The target offers its binder a greasy groove with charged edges. Isoleucine, valine and methionine side chains form its middle, while lysines, an arginine and an aspartate sit around them, alongside exposed backbone polar groups. A binder has to cover the nonpolar surface closely and still give the charged and polar groups suitable partners. The target is a DUF1858 domain-containing protein from Clostridium, and the binder is a nanobody, a single antibody domain whose three variable loops (CDRs) do most of the recognition. All structures and outcomes here are computed, and no binding has been measured in a laboratory.

Target sequence: MKNILDMNKTIYDLCKENFTLRERLKNIGFEDIANDKMLNTVGRIMTIPKGAKIKGYDINEVKEKLIKEGYYIV

Starting nanobody sequence: QVQLVESGGGLVQAGGSLRLSCVVSGSVFRVIAMGWYRQAPGKQRELVAAIKDDGEKIYVDSVKGRFTISKDNAKKTVYLQMNSLKPEDTADYFCNLIYLDGPLKDVWGQGTQVTVSS

This is the structural model for those sequences.
Amino acid sequence: MKNILDMNKTIYDLCKENFTLRERLKNIGFEDIANDKMLNTVGRIMTIPKGAKIKGYDINEVKEKLIKEGYYIV
Amino acid sequence: QVQLVESGGGLVQAGGSLRLSCVVSGSVFRVIAMGWYRQAPGKQRELVAAIKDDGEKIYVDSVKGRFTISKDNAKKTVYLQMNSLKPEDTADYFCNLIYLDGPLKDVWGQGTQVTVSS
């Protein structure tokens, strides 16, 4: 089974579908979303591209880090 | 300090309507979204509806067509109009505000109980 990340899905849904993604997101700078508390609020309304924009991250760098971790970005 | 105060809950018969209000007091640097969540006994608190700072609205499937979220920026208030209420809508309803203050943060109100009798 491939680790596919649909960039149109919410961070909540992606973490539900990909059980290791939460820790990976913490490591690349999304710790304020990818925690027990905030995943249930921010994570339910936020996508990875939107979260990157809000936090001032380059989305291409974020995608590259996720690809290096073994994810397929769609 | 930012605080949220909900009101408008109560007991209503199935098929009825209620309007919840959430008033924001205090100042925040950058509001990202406001939303309504609900928690039935023994269950986790779950999203019902949210409104983003750009006006985009989000509803969970179970309330689409029945609930409407709206905001009044002048009154610093977000509303949830709940129509065609069902017993399964019975829960504590909580307002949440998401804001940017360095990291993303949120704040909760104390909740308002909605009870829908059959």
């Amino acid at each position: 089974m491939k680790n596919i990340l649909d960039m149109n899905k919410t961070i909540y849904d992606l973490c539900k579908e990909n059980f290791t993604l939460r820790e990976r997101l913490k490591n690349i700078g999304f710790e304020d979303i990818a925690n027990d508390k905030m995943l249930n609020t921010v994570g339910r309304i936020m996508t990875i591209p939107k979260g990157a924009k809000i936090k001032g991250y380059d989305i291409n760098e974020v995608k590259e880090k996720l690809i290096k971790e073994g994810y397929y970005i769609v | 300090q930012v605080q949220l105060v909900e009101s408008g809950g109560g007991l209503v018969q199935a098929g009825g309507s209620l309007r919840l209000s959430c008033v924001v007091s205090g100042s925040v640097f950058r509001v990202i979204a406001m939303g309504w969540y609900r928690q039935a006994p023994g269950k986790q608190r779950e999203l019902v509806a949210a409104i983003k700072d750009d006006g985009e609205k989000i509803y969970v499937d179970s309330v689409k067509g029945r609930f409407t979220i709206s905001k009044d920026n002048a009154k610093k208030t977000v509303y949830l109009q709940m129509n065609s209420l069902k017993p399964e809508d019975t829960a504590d309803y909580f307002c949440n505000l998401i804001y940017l203050d360095g990291p993303l943060k949120d704040v909760w109100g104390q909740g308002t109980q909605v009870t829908v009798s059959s």

Residues are numbered sequentially along each chain, not by an antibody scheme. In the starting model, the binder's CDR3 supplies much of the contact. Its Ile98 lies against the target's Thr41, Val42 and Ile45, Leu100 against Ile54, and Leu104 against Ile33. Leu104 also hydrogen-bonds through its backbone to the target's Asp32, and the binder's Asp106 forms a salt bridge with Lys37. From CDR1, Ile32 meets Ile54. From CDR2, Ile58 meets Ile45, and the Lys52 side chain hydrogen-bonds to the backbone of Ile45. Framework residues Tyr37, Arg45, Leu47 and Trp108 add contacts at the edge.

The first variant combines G55D in CDR2 with L100F in CDR3. Gly55 has no steady contact with the target, whereas Leu100 rests on the target's Ile54. Predicted affinity rises, and the double variant becomes the parent sequence. Asp55 still makes no steady contact, while Phe100 covers both Ile54 and Lys55. The broader aromatic surface may help, but the pair alone cannot show how the gain divides.

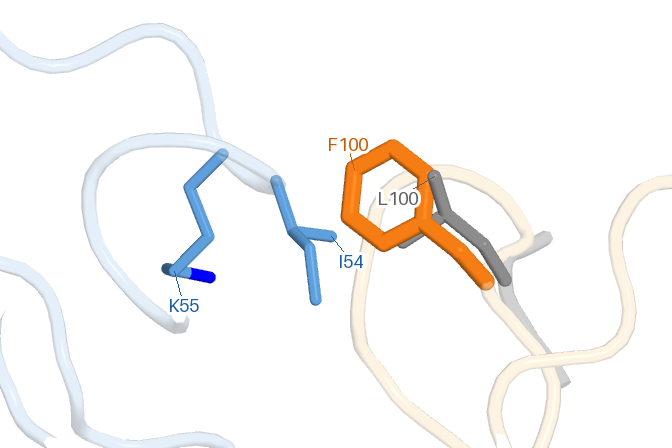
Close-up of L100F beside the target's Ile54 and Lys55, with the old side chain in gray, the new one in orange and target residues in blue. Each close-up shows one of several predicted models, with close polar atoms joined by dashes; the text follows the consensus of the predictions, so the two can differ.

A33N changes a small CDR1 residue that makes only slight contact with the target's Ile45. The predicted effect is strongly negative, and the parent sequence stands. The model gives no reliable placement for Asn33, so its contacts cannot be read. A likely reason is that a larger, polar side chain is poorly suited to a spot beside an isoleucine.

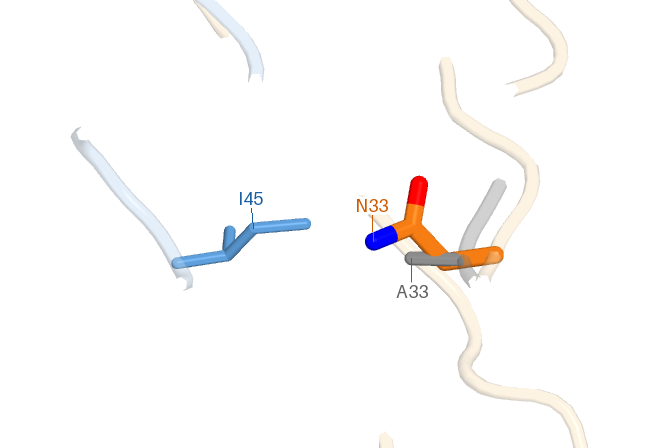
Close-up of A33N near the target's Ile45.

K52F and L104W are made together. In the parent sequence, Lys52 hydrogen-bonds through its side chain to the backbone of the target's Ile45 and lies against that residue. Leu104 touches Ile33 and hydrogen-bonds through its backbone to Asp32. This variant is inferior by the predicted score and is not kept. Trp104 reaches Asp32, Ile33, Val42, Met46 and Ile54, and Phe52 touches Ile45 and Lys50, but the hydrogen bond from position 52 is gone. Binder residues Asn96 and Pro103 also lose their contacts with Thr41 and Asp32. The lost polar contact may outweigh the added surface, though neither substitution is tested alone.

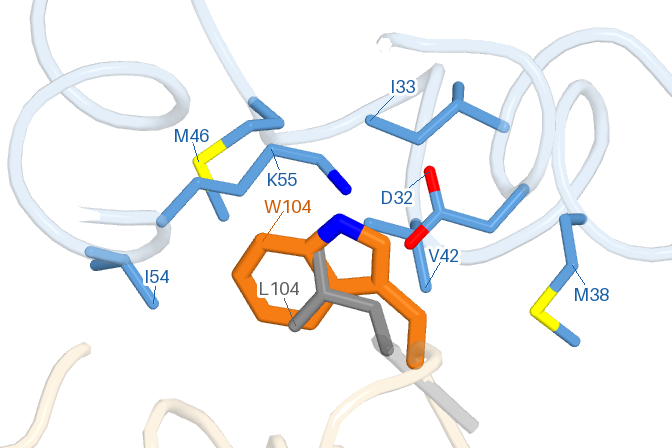
Close-up of L104W among the target's Asp32, Ile33, Met38, Val42, Met46, Ile54 and Lys55.

I98L and L104A alter two nonpolar CDR3 residues. Ile98 sits on the target's Val42 and Ile45; Leu104 contacts Ile33 and holds the backbone hydrogen bond to Asp32. The combination is predicted to diminish binding greatly, so the parent sequence is unchanged. No trustworthy position emerges for either new side chain. Alanine's smaller nonpolar surface is a plausible contributor, but the share due to each substitution is unknown.

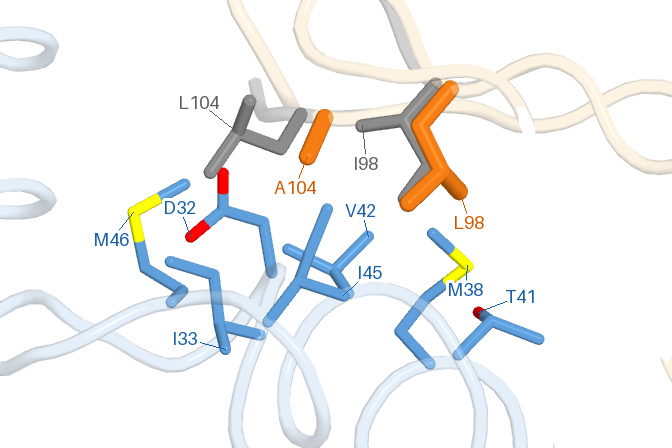
Close-up of I98L and L104A near the target's Asp32, Ile33, Met38, Thr41, Val42, Ile45 and Met46.

I98T and L104R affect the same two positions, whose parent residues cover Val42 and Ile45 in one case and Ile33 in the other, with the backbone bond to Asp32. Predicted affinity falls sharply, and the variant is set aside. The model again leaves the new contacts unresolved. Both substitutions add polarity, and arginine adds charge, where the parent sequence presents nonpolar side chains; that mismatch probably contributes.

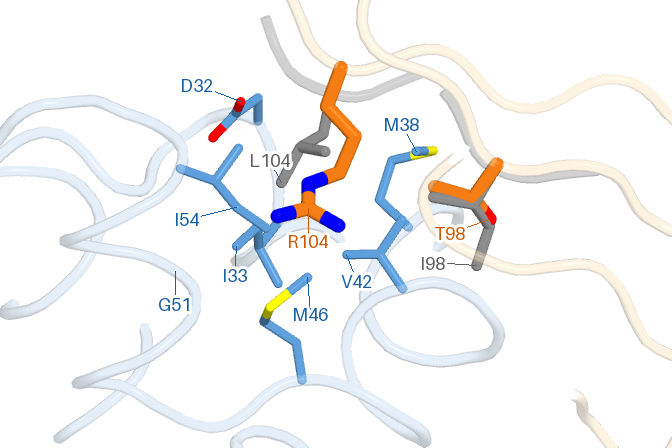
Close-up of I98T and L104R, laid onto the earlier design's pose, near the target's Asp32, Ile33, Met38, Val42, Met46, Gly51 and Ile54.

P103K replaces a CDR3 proline that lies against the target's Asp32. The variant ranks better in the prediction and becomes the new parent sequence. Lys103 stays against Asp32, and neighboring Leu104 gains contact with Met46. Lysine's positive charge suits a negatively charged aspartate, which may explain the gain, although the model shows no distinct salt bridge.

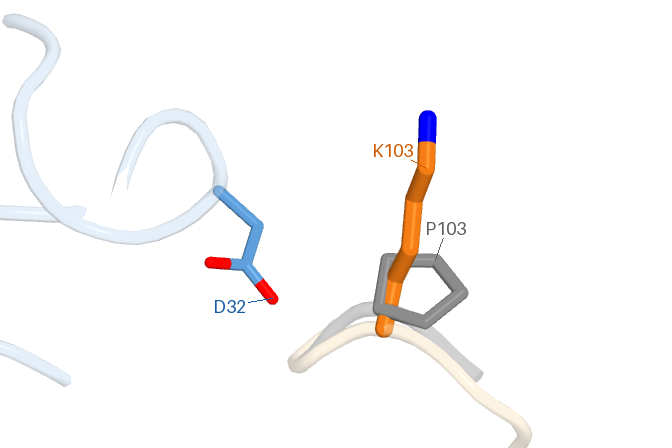
Close-up of P103K beside the target's Asp32.

I32R and L104K place positive charges in CDR1 and CDR3. Ile32 rests on the target's Ile54; Leu104 now covers Ile33, Val42 and Met46 while keeping its backbone hydrogen bond to Asp32. The pair ranks far worse by prediction, leaving the parent sequence in place. Neither new side chain has a dependable modelled position. Putting charge against this nonpolar surface is the likely problem, but the two effects cannot be separated.

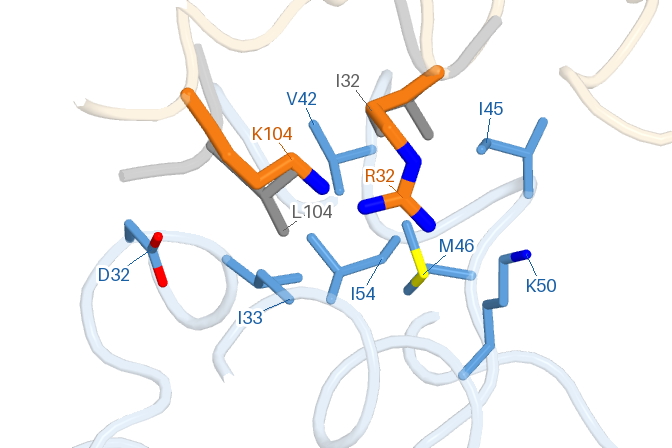
Close-up of I32R and L104K, laid onto the earlier design's pose, near the target's Asp32, Ile33, Val42, Ile45, Met46, Lys50 and Ile54.

N96W puts a large aromatic residue in place of a CDR3 asparagine that touches the target's Thr41. The predicted effect is negative, and the substitution is not carried forward. Trp96 contacts Thr41, Val42 and Ile45, and the binder's Asp53 gains a salt bridge with Lys50, while Leu104 loses Val42. The contact list therefore does not readily explain the decline: more contact at one position does not guarantee a better predicted interface.

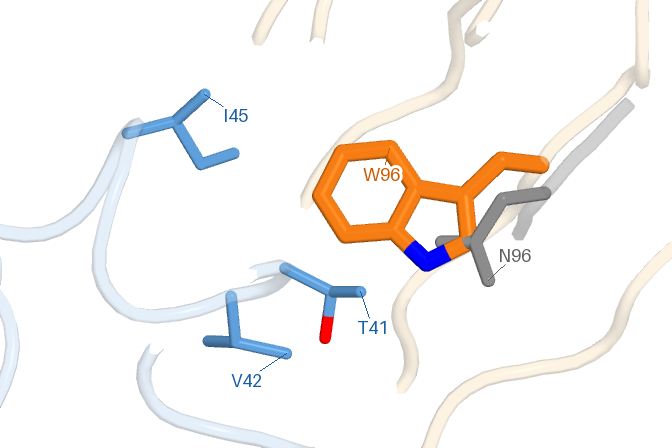
Close-up of N96W near the target's Thr41, Val42 and Ile45.

I58N in CDR2 and I98K in CDR3 both act near the target's Ile45. Ile58 touches that residue, and Ile98 touches it along with Val42. Together they are predicted to weaken binding severely, and the parent sequence remains. The new contacts cannot be assigned with confidence. Replacing two nonpolar residues with a polar and a charged one probably removes favorable nonpolar cover, though no variant separates the two.

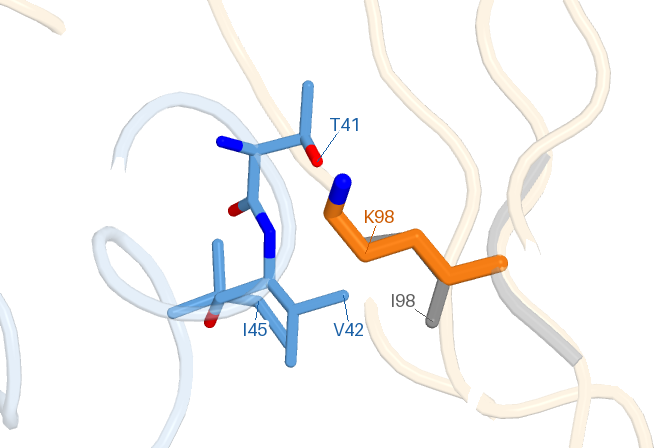
Close-up of I98K, laid onto the earlier design's pose, near the target's Thr41, Val42 and Ile45.

I32L and F100D both fall near the target's Ile54, which Ile32 and Phe100 contact in the parent sequence; Phe100 also covers Lys55. By the computed score the variant is far inferior, and it is dropped. Leu32 and Asp100 each make only slight contact with Ile54. Lys103 loses Asp32, and Leu104 exchanges Met46 for Asp32. Asp100 has a charge opposite to that of Lys55, yet no salt bridge appears. The loss of nonpolar cover over Ile54 is a reasonable explanation for the combined result.

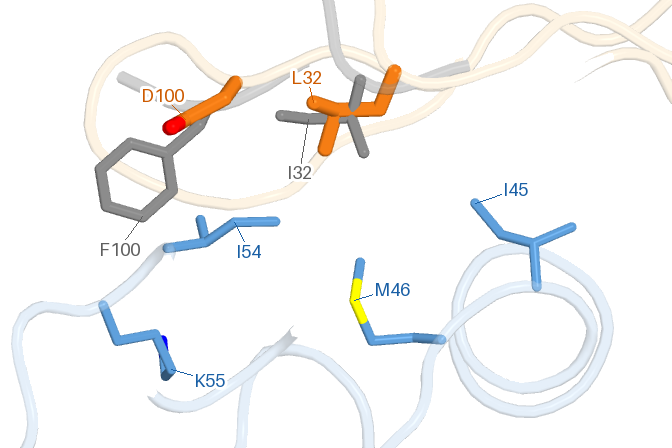
Close-up of I32L and F100D near the target's Ile45, Met46, Ile54 and Lys55.

F100L changes only position 100, where Phe100 lies on the target's Ile54 and Lys55. The variant is predicted to bind less well, so Phe100 stays. Leu100 has only a light contact with Ile54 and none listed with Lys55. Ile98 gains Thr41, while Leu104 loses Met46. Because this substitution is tested alone, it supports phenylalanine over leucine here, probably for its larger nonpolar surface.

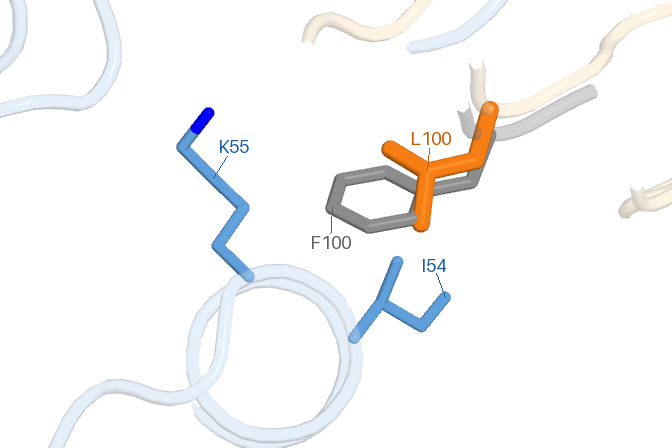
Close-up of F100L beside the target's Ile54 and Lys55.

I32L and A33G change neighboring CDR1 residues. Ile32 rests on the target's Ile54, and Ala33 makes slight contact with Ile45. The modelled result is worse, and the parent sequence is retained. Both direct contacts persist. The binder's Tyr37 even gains a side-chain hydrogen bond to the backbone of Asn40, and Asp53 a salt bridge with Lys50, but Lys103 loses Asp32. That lost contact may matter, though the contacts do not settle the cause.

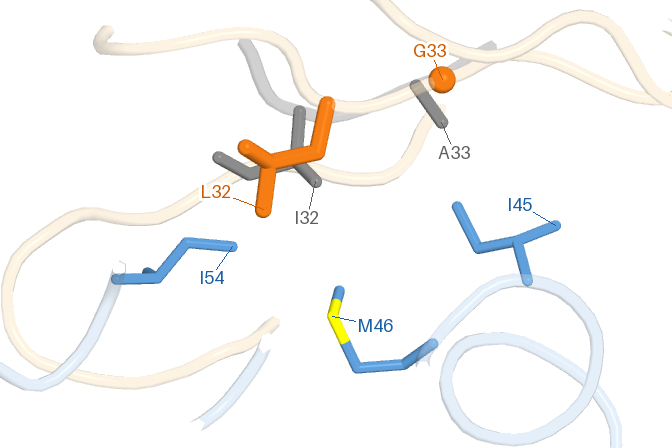
Close-up of I32L and A33G near the target's Ile45, Met46 and Ile54.

L104F substitutes an aromatic residue for a leucine that covers the target's Ile33, Val42 and Met46 and hydrogen-bonds through its backbone to Asp32. This variant is superior by the predicted score and becomes the parent sequence. Phe104 keeps the backbone bond and the three nonpolar contacts, and adds contact with Asp32, Ile54 and Lys55. Ile98 also gains Thr41. The wider nonpolar surface offers a likely reason for the gain.

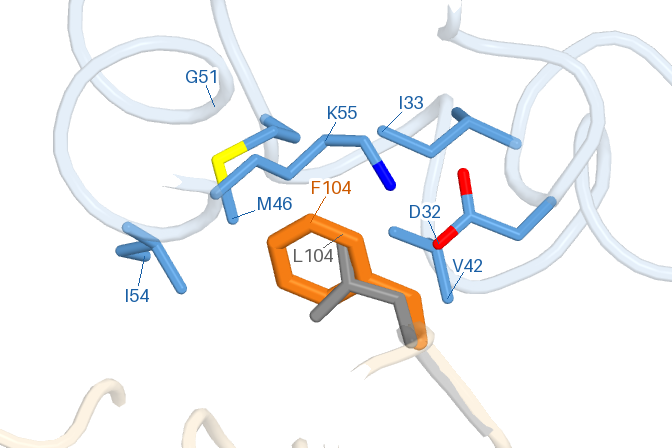
Close-up of L104F among the target's Asp32, Ile33, Val42, Met46, Gly51, Ile54 and Lys55.

I32L and N96K pair a CDR1 change with one in CDR3. Ile32 contacts the target's Ile54, and Asn96 contacts Thr41. Predicted affinity drops by a large margin, and the parent sequence stands. Leu32 and Lys96 retain those contacts, but the Lys52 hydrogen bond to the backbone of Ile45 disappears, as do the contacts of Tyr37 and Ile98 with Thr41. These losses around the altered sites may account for the fall, without showing which substitution causes it.

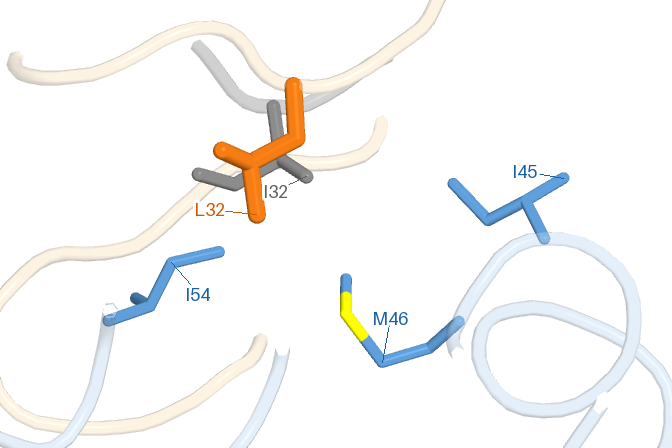
Close-up of I32L near the target's Ile45, Met46 and Ile54.

N96Y tests an aromatic residue with a polar hydroxyl group where Asn96 touches the target's Thr41. It is predicted to diminish binding strongly and is not kept. Tyr96 loses Thr41 and only grazes Ile45; Ile98 loses Thr41 as well. A new side-chain hydrogen bond from Tyr37 to the backbone of Asn40 does not offset the decline. The larger side chain probably disturbs contacts that the smaller asparagine allows.

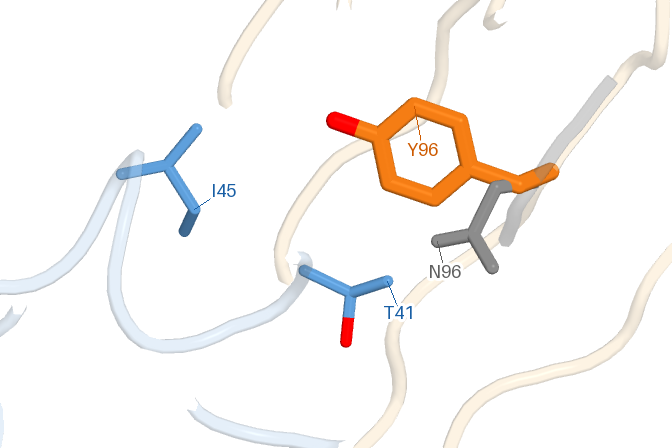
Close-up of N96Y near the target's Thr41 and Ile45.

V31Y alters a CDR1 residue with no steady target contact. The predicted ranking is essentially level with that of the parent sequence, which is kept. Tyr31 also makes no steady contact, while neighboring Ile32 loses Ile54. Added aromatic surface has little evident value where it does not meet the target, although the contacts do not explain why the lost Ile54 contact carries no clear penalty.

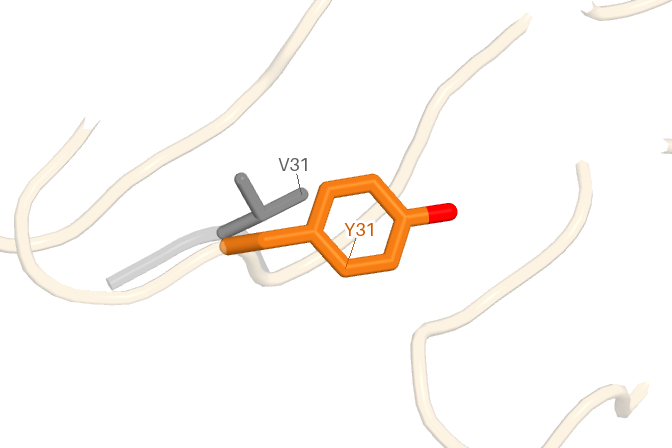
Close-up of V31Y, with no target residue close enough to be drawn.

The best design overall is therefore the L104F variant, which also carries G55D, L100F and P103K. Its predicted interface is confident, and it ranks far better than the starting nanobody by the computed score.

Final nanobody sequence: QVQLVESGGGLVQAGGSLRLSCVVSGSVFRVIAMGWYRQAPGKQRELVAAIKDDDEKIYVDSVKGRFTISKDNAKKTVYLQMNSLKPEDTADYFCNLIYFDGKFKDVWGQGTQVTVSS

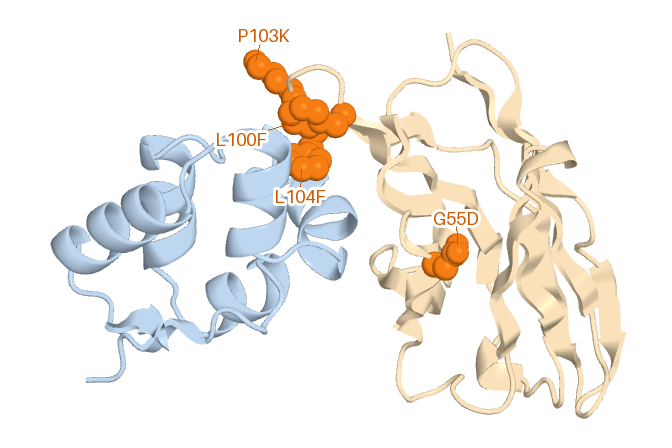
The whole final complex, with the target in pale blue, the binder in pale orange and the side chains that differ from the start as orange spheres.

The predictions favor a binder that covers the target's nonpolar center with well-placed CDR3 side chains. Position 100 favors phenylalanine over leucine, facing Ile54 and Lys55. Position 104 also favors phenylalanine over leucine, spanning Ile33, Val42, Met46 and Ile54 while its backbone bonds to Asp32. Tryptophan at 104 remains unresolved because it is tested only with K52F. Alanine, arginine and lysine there occur only in poorly ranked pairs, so avoiding them is sensible but not separately proven.

Ile98 and Ile58 are best kept as nonpolar contacts near Ile45, with the caution that their replacements are tested only in combinations. Ile32 is likewise worth keeping beside Ile54, although leucine is never tested there alone. Position 33 favors small alanine over asparagine; glycine's own effect is unclear. At position 96, asparagine is preferred to tryptophan or tyrosine, and lysine appears only in a poor pair.

At the charged edge, lysine at 103 suits Asp32 better than proline in the prediction. Asp106 is worth retaining for its modelled salt bridge with Lys37, and Lys52 for its bond to the backbone of Ile45, though neither is isolated by a substitution. The separate value of Asp55 is unknown. The main things to avoid are charge or polarity facing the nonpolar center, and bulk that costs neighboring contacts.